Q: The target is a DNA binding HTH domain-containing protein from Pseudomonadaceae, possibly just one domain of it: MGLSSPNIEAAPAGQSLGEQMEAFEAQCLRAALRQHGGAINAVMEALQLPRRTLNEKMQRHGLVREEFVGRE

The starting binder is a nanobody of 118 residues: QVQLVESGGGLVQAGGSLRLSCAASGSTSGINFMGWYRQAPGKERELVAAISLRIDLTYYADSVKGRFTISRDNAKNTVYLQMNSLKPEDTAVYYCAAVDLDHDKIYWGQGTQVTVSS

In silico complex, binder last:
């Protein structure tokens, strides 16, 4: 189950602690991707994550780089 | 290893304010975001607020929006929860959590009691 919302949203109350943290993780990734127009190197620097980790997190949350290209 | 120490809890009358602090120590360079959970007696633990330590992003549960503010001081590896307009329903143990995304690790504090009397 992934977060696909374009806005900052959190999992509903009552979900497991791990699921609630996964929801905020997805929101952080999505926000950084939007801020940098899908530029992966910029997102890596902003979040201080290695490329492999960023790629794995994006795949896990269904975040596709192309959806963010050309945005602010 | 990361240790989290919460402080600032206590007893307060309804309508009052408290400021919680959570200081992280140890190997903290990998922490990507921190947040606050709470658990009231007989209820499930819920995420109250979270803040990224890397980008300008915060989250608040609907029940606390407009009343609670999360903030950070990265130089001290500390996050704060300013709780205003407190209600008896806010009574709970508040837990700090920190997340290391690269290693998929979550660290928890021991909790601090917040009690709001009517």
């Amino acid at each position: 189950m992934g977060l696909s919302s374009p806005n900052i949203e959190a999992a509903p109350a009552g979900q497991s602690l791990g699921e609630q943290m996964e929801a905020f993780e997805a929101q952080c990734l999505r926000a950084a991707l939007r801020q940098h127009g899908g530029a992966i190197n910029a997102v890596m620097e902003a979040l201080q994550l290695p490329r492999r980790t960023l790629n794995e997190k994006m795949q896990r949350h269904g975040l596709v780089r192309e959806e963010f290209v050309g945005r602010e | 290893q990361v240790q989290l120490v919460e402080s600032g809890g206590g007893l307060v009358q309804a309508g009052g304010s408290l400021r919680l602090s959570c200081a992280a120590s140890g190997s903290t360079s990998g922490i990507n975001f921190m947040g606050w959970y709470r658990q009231a007696p007989g209820k499930e633990r819920e995420l109250v607020a979270a803040i990224s330590l890397r980008i300008d992003l915060t989250y608040y549960a609907d029940s606390v929006k407009g009343r609670f503010t999360i903030s950070r001081d990265n130089a001290k590896n500390t996050v704060y929860l300013q709780m205003n307009s407190l209600k008896p329903e806010d009574t709970a143990v508040y837990y700090c959590a920190a997340v290391d995304l690269d290693h998929d690790k979550i660290y928890w504090g021991q909790g601090t009691q917040v009690t709001v009397s009517s």

Where do they meet?

A: The site is mostly helical. The binder's framework covers target Leu17, Gln20 and Met21, CDR2 gathers around target Phe24 and Cys28, CDR1 lies alongside, and CDR3 reaches target Pro50 and Lys57. Numbering is sequential along each chain, with no antibody scheme. All structures and outcomes here are computed, and none comes from an assay.

Q: Binder Leu101 in CDR3 rests against target Glu25 and Leu49, and its backbone hydrogen-bonds to target Lys57. How does p.Leu101Asp fare against the start?

A: It is predicted to fare worse, with no reliable pose. Aspartate probably sacrifices nonpolar packing while bringing a negative charge toward target Glu25.

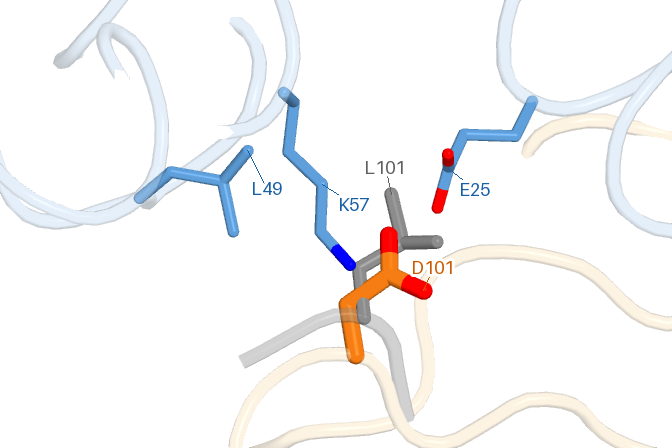
Binder p.Leu101Asp is laid onto the earlier pose, with the old side chain gray, the new one orange, and target Glu25, Leu49 and Lys57 blue. The close-ups each come from a single predicted structure, whose polar contacts are dashed; a bond that most other predictions lack is treated as absent in the text.

Q: A double mutant pairs p.Leu101Pro, at that same position, with p.Arg54Leu in CDR2, where arginine touches target Leu47 and Gln48. Better, worse or tie?

A: Worse, by prediction, and its placement is uncertain. Proline may distort CDR3, but the two effects cannot be separated.

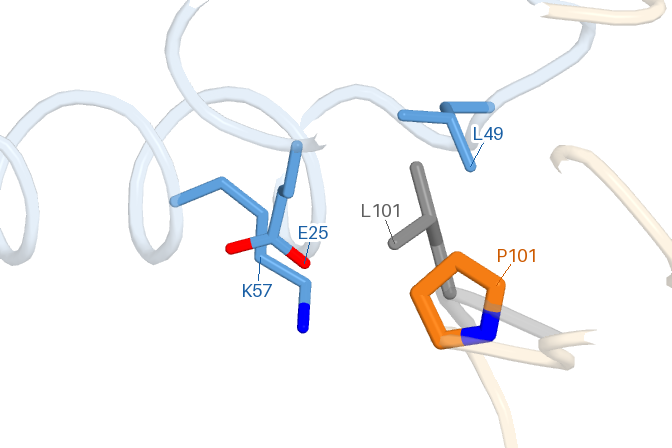
Binder p.Leu101Pro is overlaid on the earlier pose beside target Glu25, Leu49 and Lys57.

Q: Binder Asp104 in CDR3 forms salt bridges with target Lys57 and Arg60, but lies near the like-charged target Glu25. Does p.Asp104Val improve binding?

A: No, predicted binding falls, and no dependable pose emerges. Losing the salt bridges likely costs more than removing the repulsion saves.

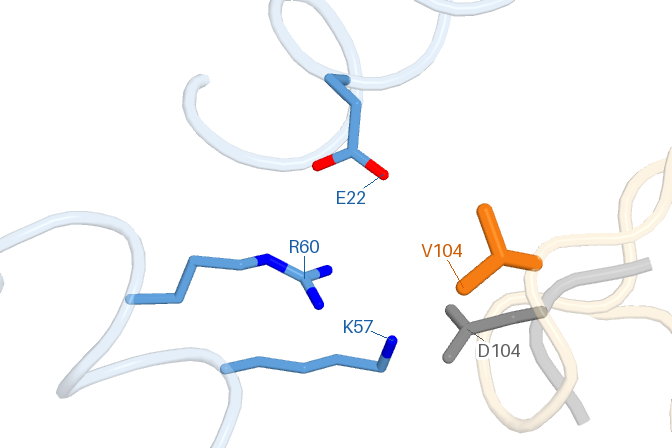
Binder p.Asp104Val appears with target Glu22, Lys57 and Arg60.

Q: Binder Ala50 in CDR2 sits against target Phe24. How does p.Ala50Arg compare?

A: It is computed to fare worse, with no clear docking position. A long, charged side chain probably fits poorly where a methyl group meets the ring.

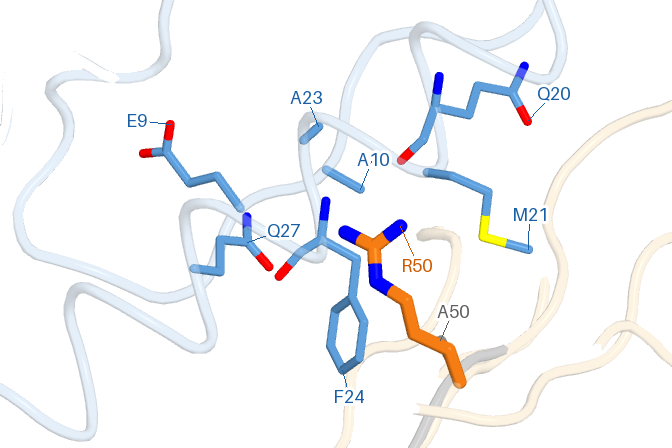
Binder p.Ala50Arg is overlaid on the earlier pose near target Gln20, Met21, Phe24 and Gln27.

Q: What label goes to p.Arg54Phe, replacing the binder arginine that lies along target Leu47 and Gln48?

A: A predicted tie, so the start stays. Phenylalanine keeps the packing with target Gln48 only, and the result suggests that a positive charge is dispensable here.

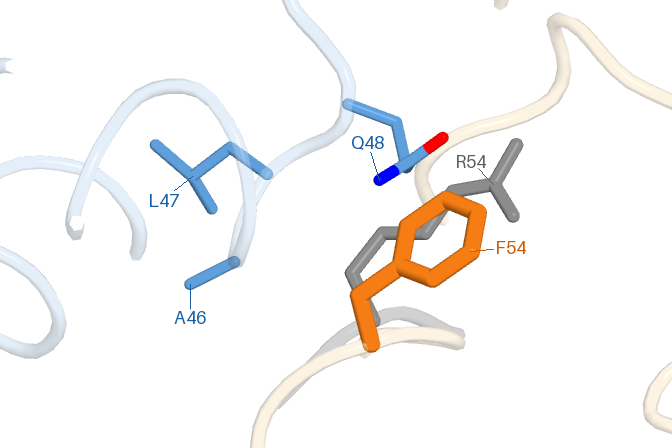
Binder p.Arg54Phe is shown with target Ala46, Leu47 and Gln48.

Q: Binder Ile51 in CDR2 grazes target Phe24, while binder Asp102 in CDR3 contacts target Pro50 and Thr53, hydrogen-bonding to the latter. Do p.Ile51Val and p.Asp102Phe together help?

A: No, expected binding stays about the same. Binder Val51 remains marginal, and Phe102 keeps the packing without the hydrogen bond. That bond may matter little, or the ring may compensate.

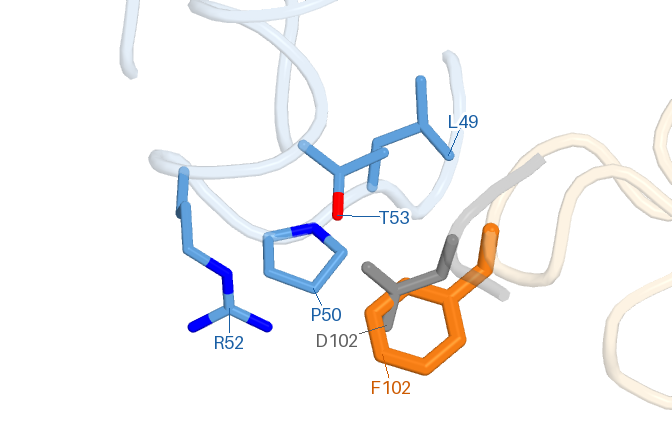
Binder p.Asp102Phe appears with target Leu49, Pro50, Arg52 and Thr53.

Q: Binder Ser52 in CDR2 brushes target Phe24 and Cys28, and binder Ile106 in CDR3 leans on target Met21. How does p.Ser52Arg with p.Ile106Pro fare?

A: It fares worse in the prediction, which cannot place it reliably. Arginine could crowd the interface, proline could bend CDR3, or both.

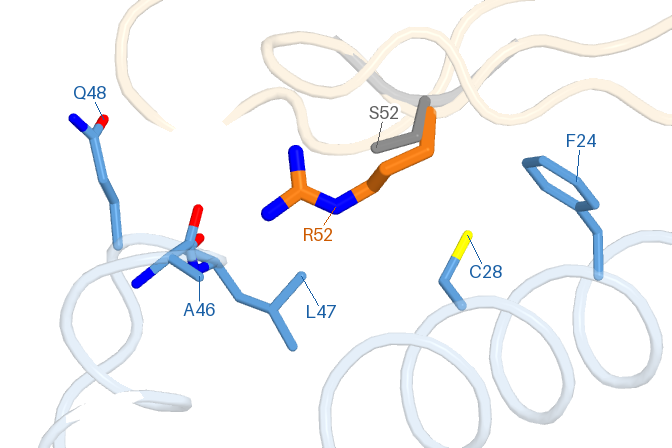
Binder p.Ser52Arg is overlaid on the earlier pose near target Phe24, Cys28 and Leu47.

Q: Take p.Ile51Tyr, at the fringe of target Phe24, with p.Leu101Arg, replacing the leucine against target Glu25 and Leu49. Better, worse or tie?

A: The predicted label is worse, without a trustworthy pose. Each mutant lacking binder Leu101 has lost ground, which suggests that leucine suits this spot, though the tyrosine may contribute.

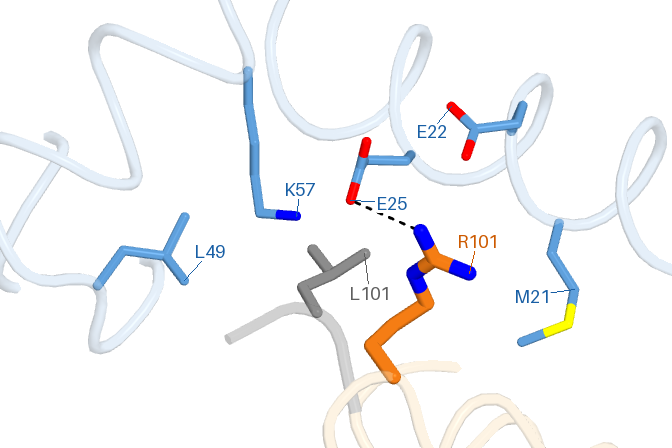
Binder p.Leu101Arg is shown with target Glu25, Leu49 and Lys57.

Q: Binder Phe33 in CDR1 covers target Met21, Phe24 and Glu25, and binder Asp102 meets target Pro50 and Thr53. Does p.Phe33Ser with p.Asp102Thr strengthen binding?

A: Yes, predicted binding goes up, and both substitutions carry forward. The pose shifts: binder Ser33 touches target Phe24 and hydrogen-bonds to Glu25, while binder Thr102 only skims target Leu49, Pro50 and Thr53. Binder Leu101 gains packing against target Lys57, and binder Asp104 is no longer close to target Glu25. Less bulk and negative charge may let the loops settle, but neither substitution can take the credit alone.

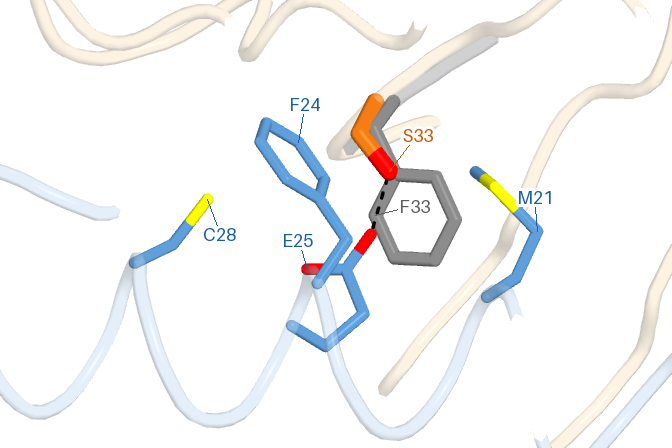
Binder p.Phe33Ser appears with target Met21, Phe24, Glu25 and Cys28.

Q: Binder Ile51 still hardly reaches target Phe24. How does p.Ile51Met fare against the best design so far?

A: It is predicted to fare better and is kept. Methionine hardly reaches the ring either, but the pose shifts again. Binder Ile106 and Trp108 gain packing with target Met21, binder Ser33 loses its hold on target Phe24 and Glu25, and binder Tyr37 loses a hydrogen bond to the backbone of target Leu17. Methionine's own contacts do not explain the gain, which may be indirect.

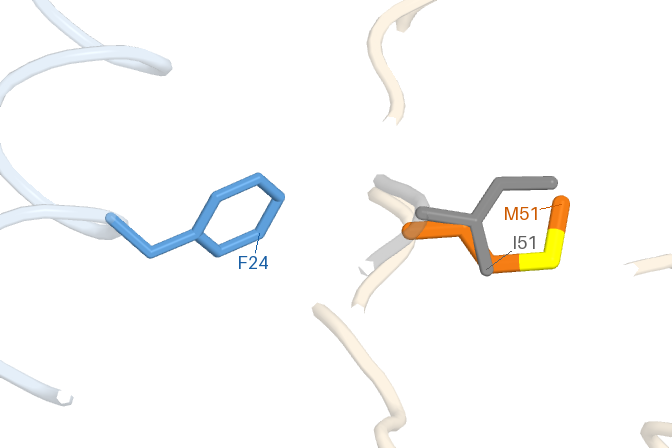
Binder p.Ile51Met is shown with target Phe24.

Q: Binder Tyr59 in CDR2 rests on target Phe24. Which label fits p.Tyr59Arg?

A: Better, as computed, so it joins the best design so far. Arginine keeps that contact and adds a hydrogen bond to target Gln27. Its carbon chain probably substitutes for the ring while its polar tip reaches the amide.

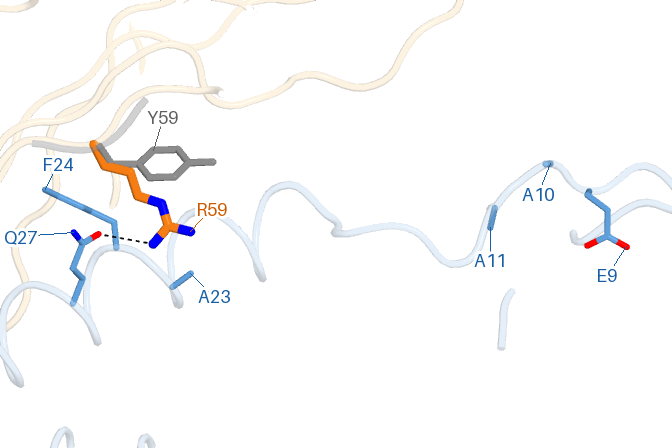
Binder p.Tyr59Arg appears with target Ala23, Phe24 and Gln27.

Q: Binder Arg54 still contacts target Leu47 and Gln48. Does p.Arg54Lys improve binding?

A: No, modelled binding is about level, so arginine stays. Lysine retains the packing and hydrogen-bonds to target Gln48, while binder Asp104 comes near target Glu56. The new bond and the like-charge repulsion may cancel.

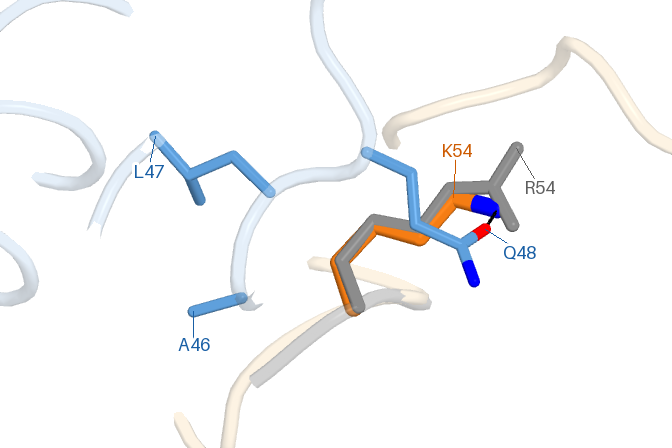
Binder p.Arg54Lys is shown with target Ala46, Leu47 and Gln48.

Q: Binder Ala50 meets target Phe24, and binder Leu57, also in CDR2, spans target Phe24, Gln27 and Cys28. How does p.Ala50Met with p.Leu57Thr do?

A: It is predicted to do far worse, with no convincing pose. Enlarging one side chain while making the other shorter and more polar likely spoils the fit around target Phe24, though their shares are unknown.

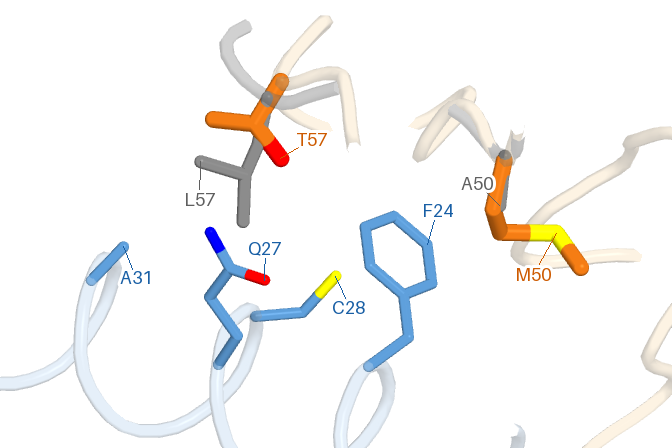
Binder p.Leu57Thr and p.Ala50Met are overlaid on the earlier pose beside target Phe24, Gln27, Cys28 and Ala31.

Q: Binder Val99 in CDR3 now only grazes target Met21. Is p.Val99Ile better, worse or a tie?

A: A computed tie, and it is not kept. The longer side chain does pack against target Met21, apparently to little benefit.

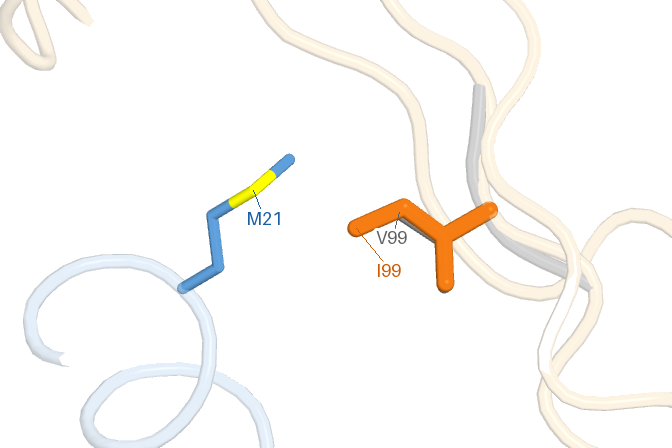
Binder p.Val99Ile appears with target Met21.

Q: Binder Thr58 in CDR2 makes faint contact with target Phe24 and Gln27. Does p.Thr58Asn help?

A: No, predicted binding stays about the same. Asparagine is just as peripheral, which probably explains why this polar swap matters little.

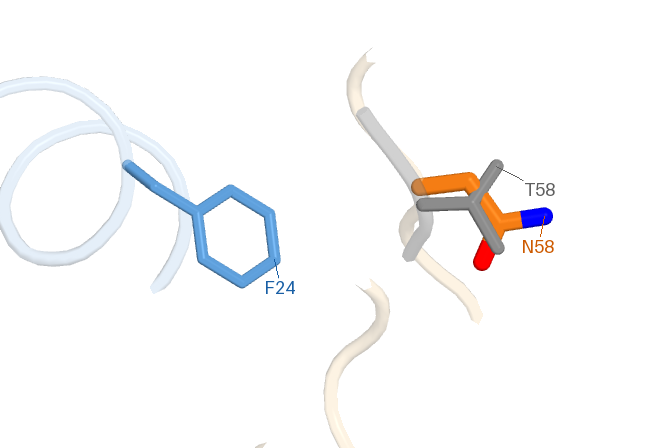
Binder p.Thr58Asn is shown with target Phe24.

Q: Binder Asn32 in CDR1 hydrogen-bonds to the backbone of target Leu47. How does p.Asn32His fare?

A: About equally in the prediction, so asparagine stays. Histidine bonds to the backbones of target Leu47 and Gln48 and touches Leu49. Binder Leu101 loses its packing with target Leu49 but regains its backbone bond to target Lys57, and binder Asp104 nears target Glu25 again. Gains and losses seem to balance.

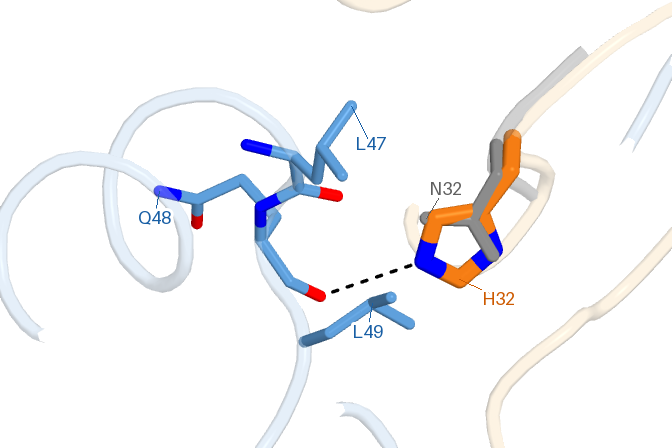
Binder p.Asn32His appears with target Leu47, Gln48 and Leu49.

Q: How would you tag p.Leu57Trp, replacing the binder leucine against target Phe24, Gln27 and Cys28?

A: Far worse, by prediction. Tryptophan keeps those contacts and, along with binder Ile55, reaches target Ala31. Binder Ser33 gains packing with target Phe24, and binder Arg45 a backbone hydrogen bond to target Gln20. However, packing is lost between binder Leu47 and target Gln20, and between binder Ile55 and target Cys28. The bulky ring may disturb a close fit that the added contacts cannot replace.

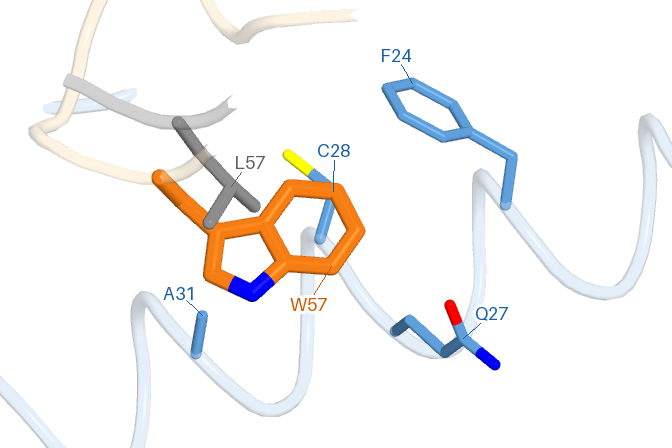
Binder p.Leu57Trp is shown with target Phe24, Gln27, Cys28 and Ala31.

Q: In the best design so far, binder Ser33 just brushes target Phe24. Does p.Ser33Leu raise binding?

A: No, expected binding is about unchanged, and serine stays. Leucine packs against target Phe24, and binder Leu101 recovers its backbone bond to target Lys57. Binder Asp104 also approaches target Glu25, perhaps offsetting those gains.

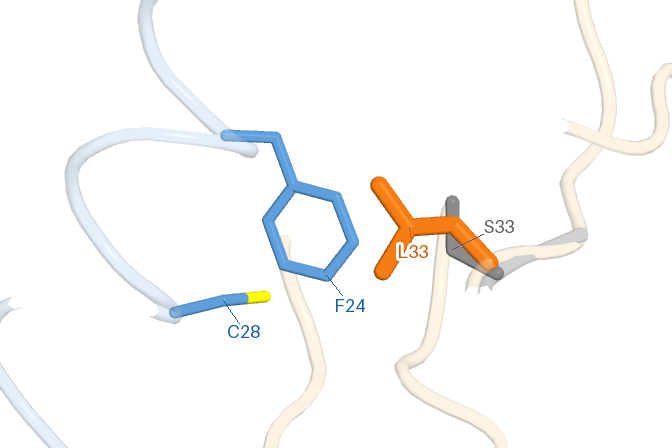
Binder p.Ser33Leu appears with target Phe24 and Cys28.

Q: Binder Ser52 lightly touches target Phe24 and Cys28, and binder Thr102 now rests on target Pro50. How does p.Ser52Leu with p.Thr102Pro fare?

A: It is predicted to fare far worse and cannot be placed with confidence. Leucine may be too large for the space, or proline may constrain CDR3 unfavorably; neither is tested alone.

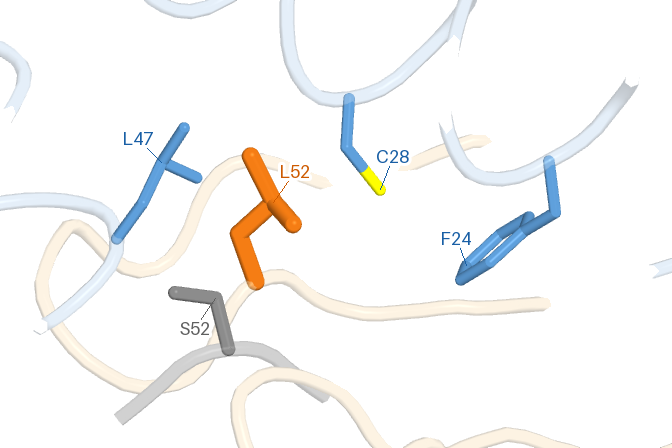
Binder p.Ser52Leu is overlaid on the earlier pose near target Phe24, Cys28 and Leu47.

Q: Which design is best overall?

A: The one carrying p.Phe33Ser, p.Ile51Met, p.Tyr59Arg and p.Asp102Thr. It is predicted to be far better than the start, with a confidently modelled interface. Its sequence is: QVQLVESGGGLVQAGGSLRLSCAASGSTSGINSMGWYRQAPGKERELVAAMSLRIDLTRYADSVKGRFTISRDNAKNTVYLQMNSLKPEDTAVYYCAAVDLTHDKIYWGQGTQVTVSS

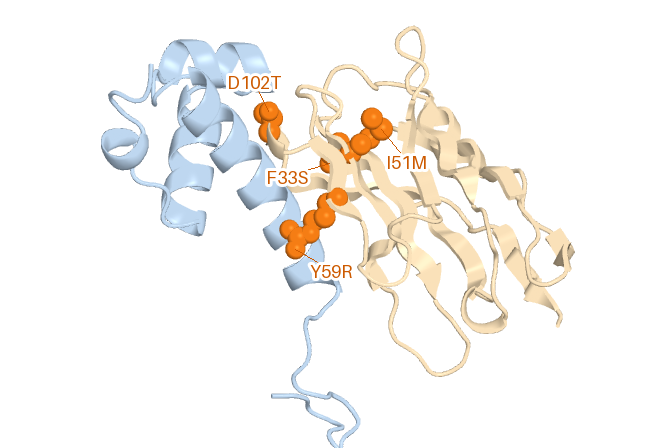
The whole final complex shows the target in pale blue, the binder in pale orange, and side chains that differ from the start as orange spheres.

Q: What does this target want from a binder?

A: The predictions favor a close fit around target Phe24 and Cys28: a small binder Ala50, medium aliphatic Ile55 and Leu57, and Arg59, which both packs and hydrogen-bonds to target Gln27. Binder Tyr37, Ile106 and Trp108 supply hydrophobic cover for the patch at target Leu17 and Met21, while binder Leu47 holds target Gln20. In CDR3, they favor nonpolar Leu101 and an acidic Asp104 paired with target Lys57. Binder Met51 helps, apparently indirectly, and Ser33 with Thr102 helps as a pair.

Binder positions 32, 33, 54, 58 and 99 tolerate the single substitutions tried, and extra contacts there bring no clear gain. The predictions argue against arginine at binder position 50, tryptophan at 57, aspartate at 101 and losing the acid at 104. Large residues at 52 and prolines in CDR3 also look unfavorable, although that evidence comes only from double mutants.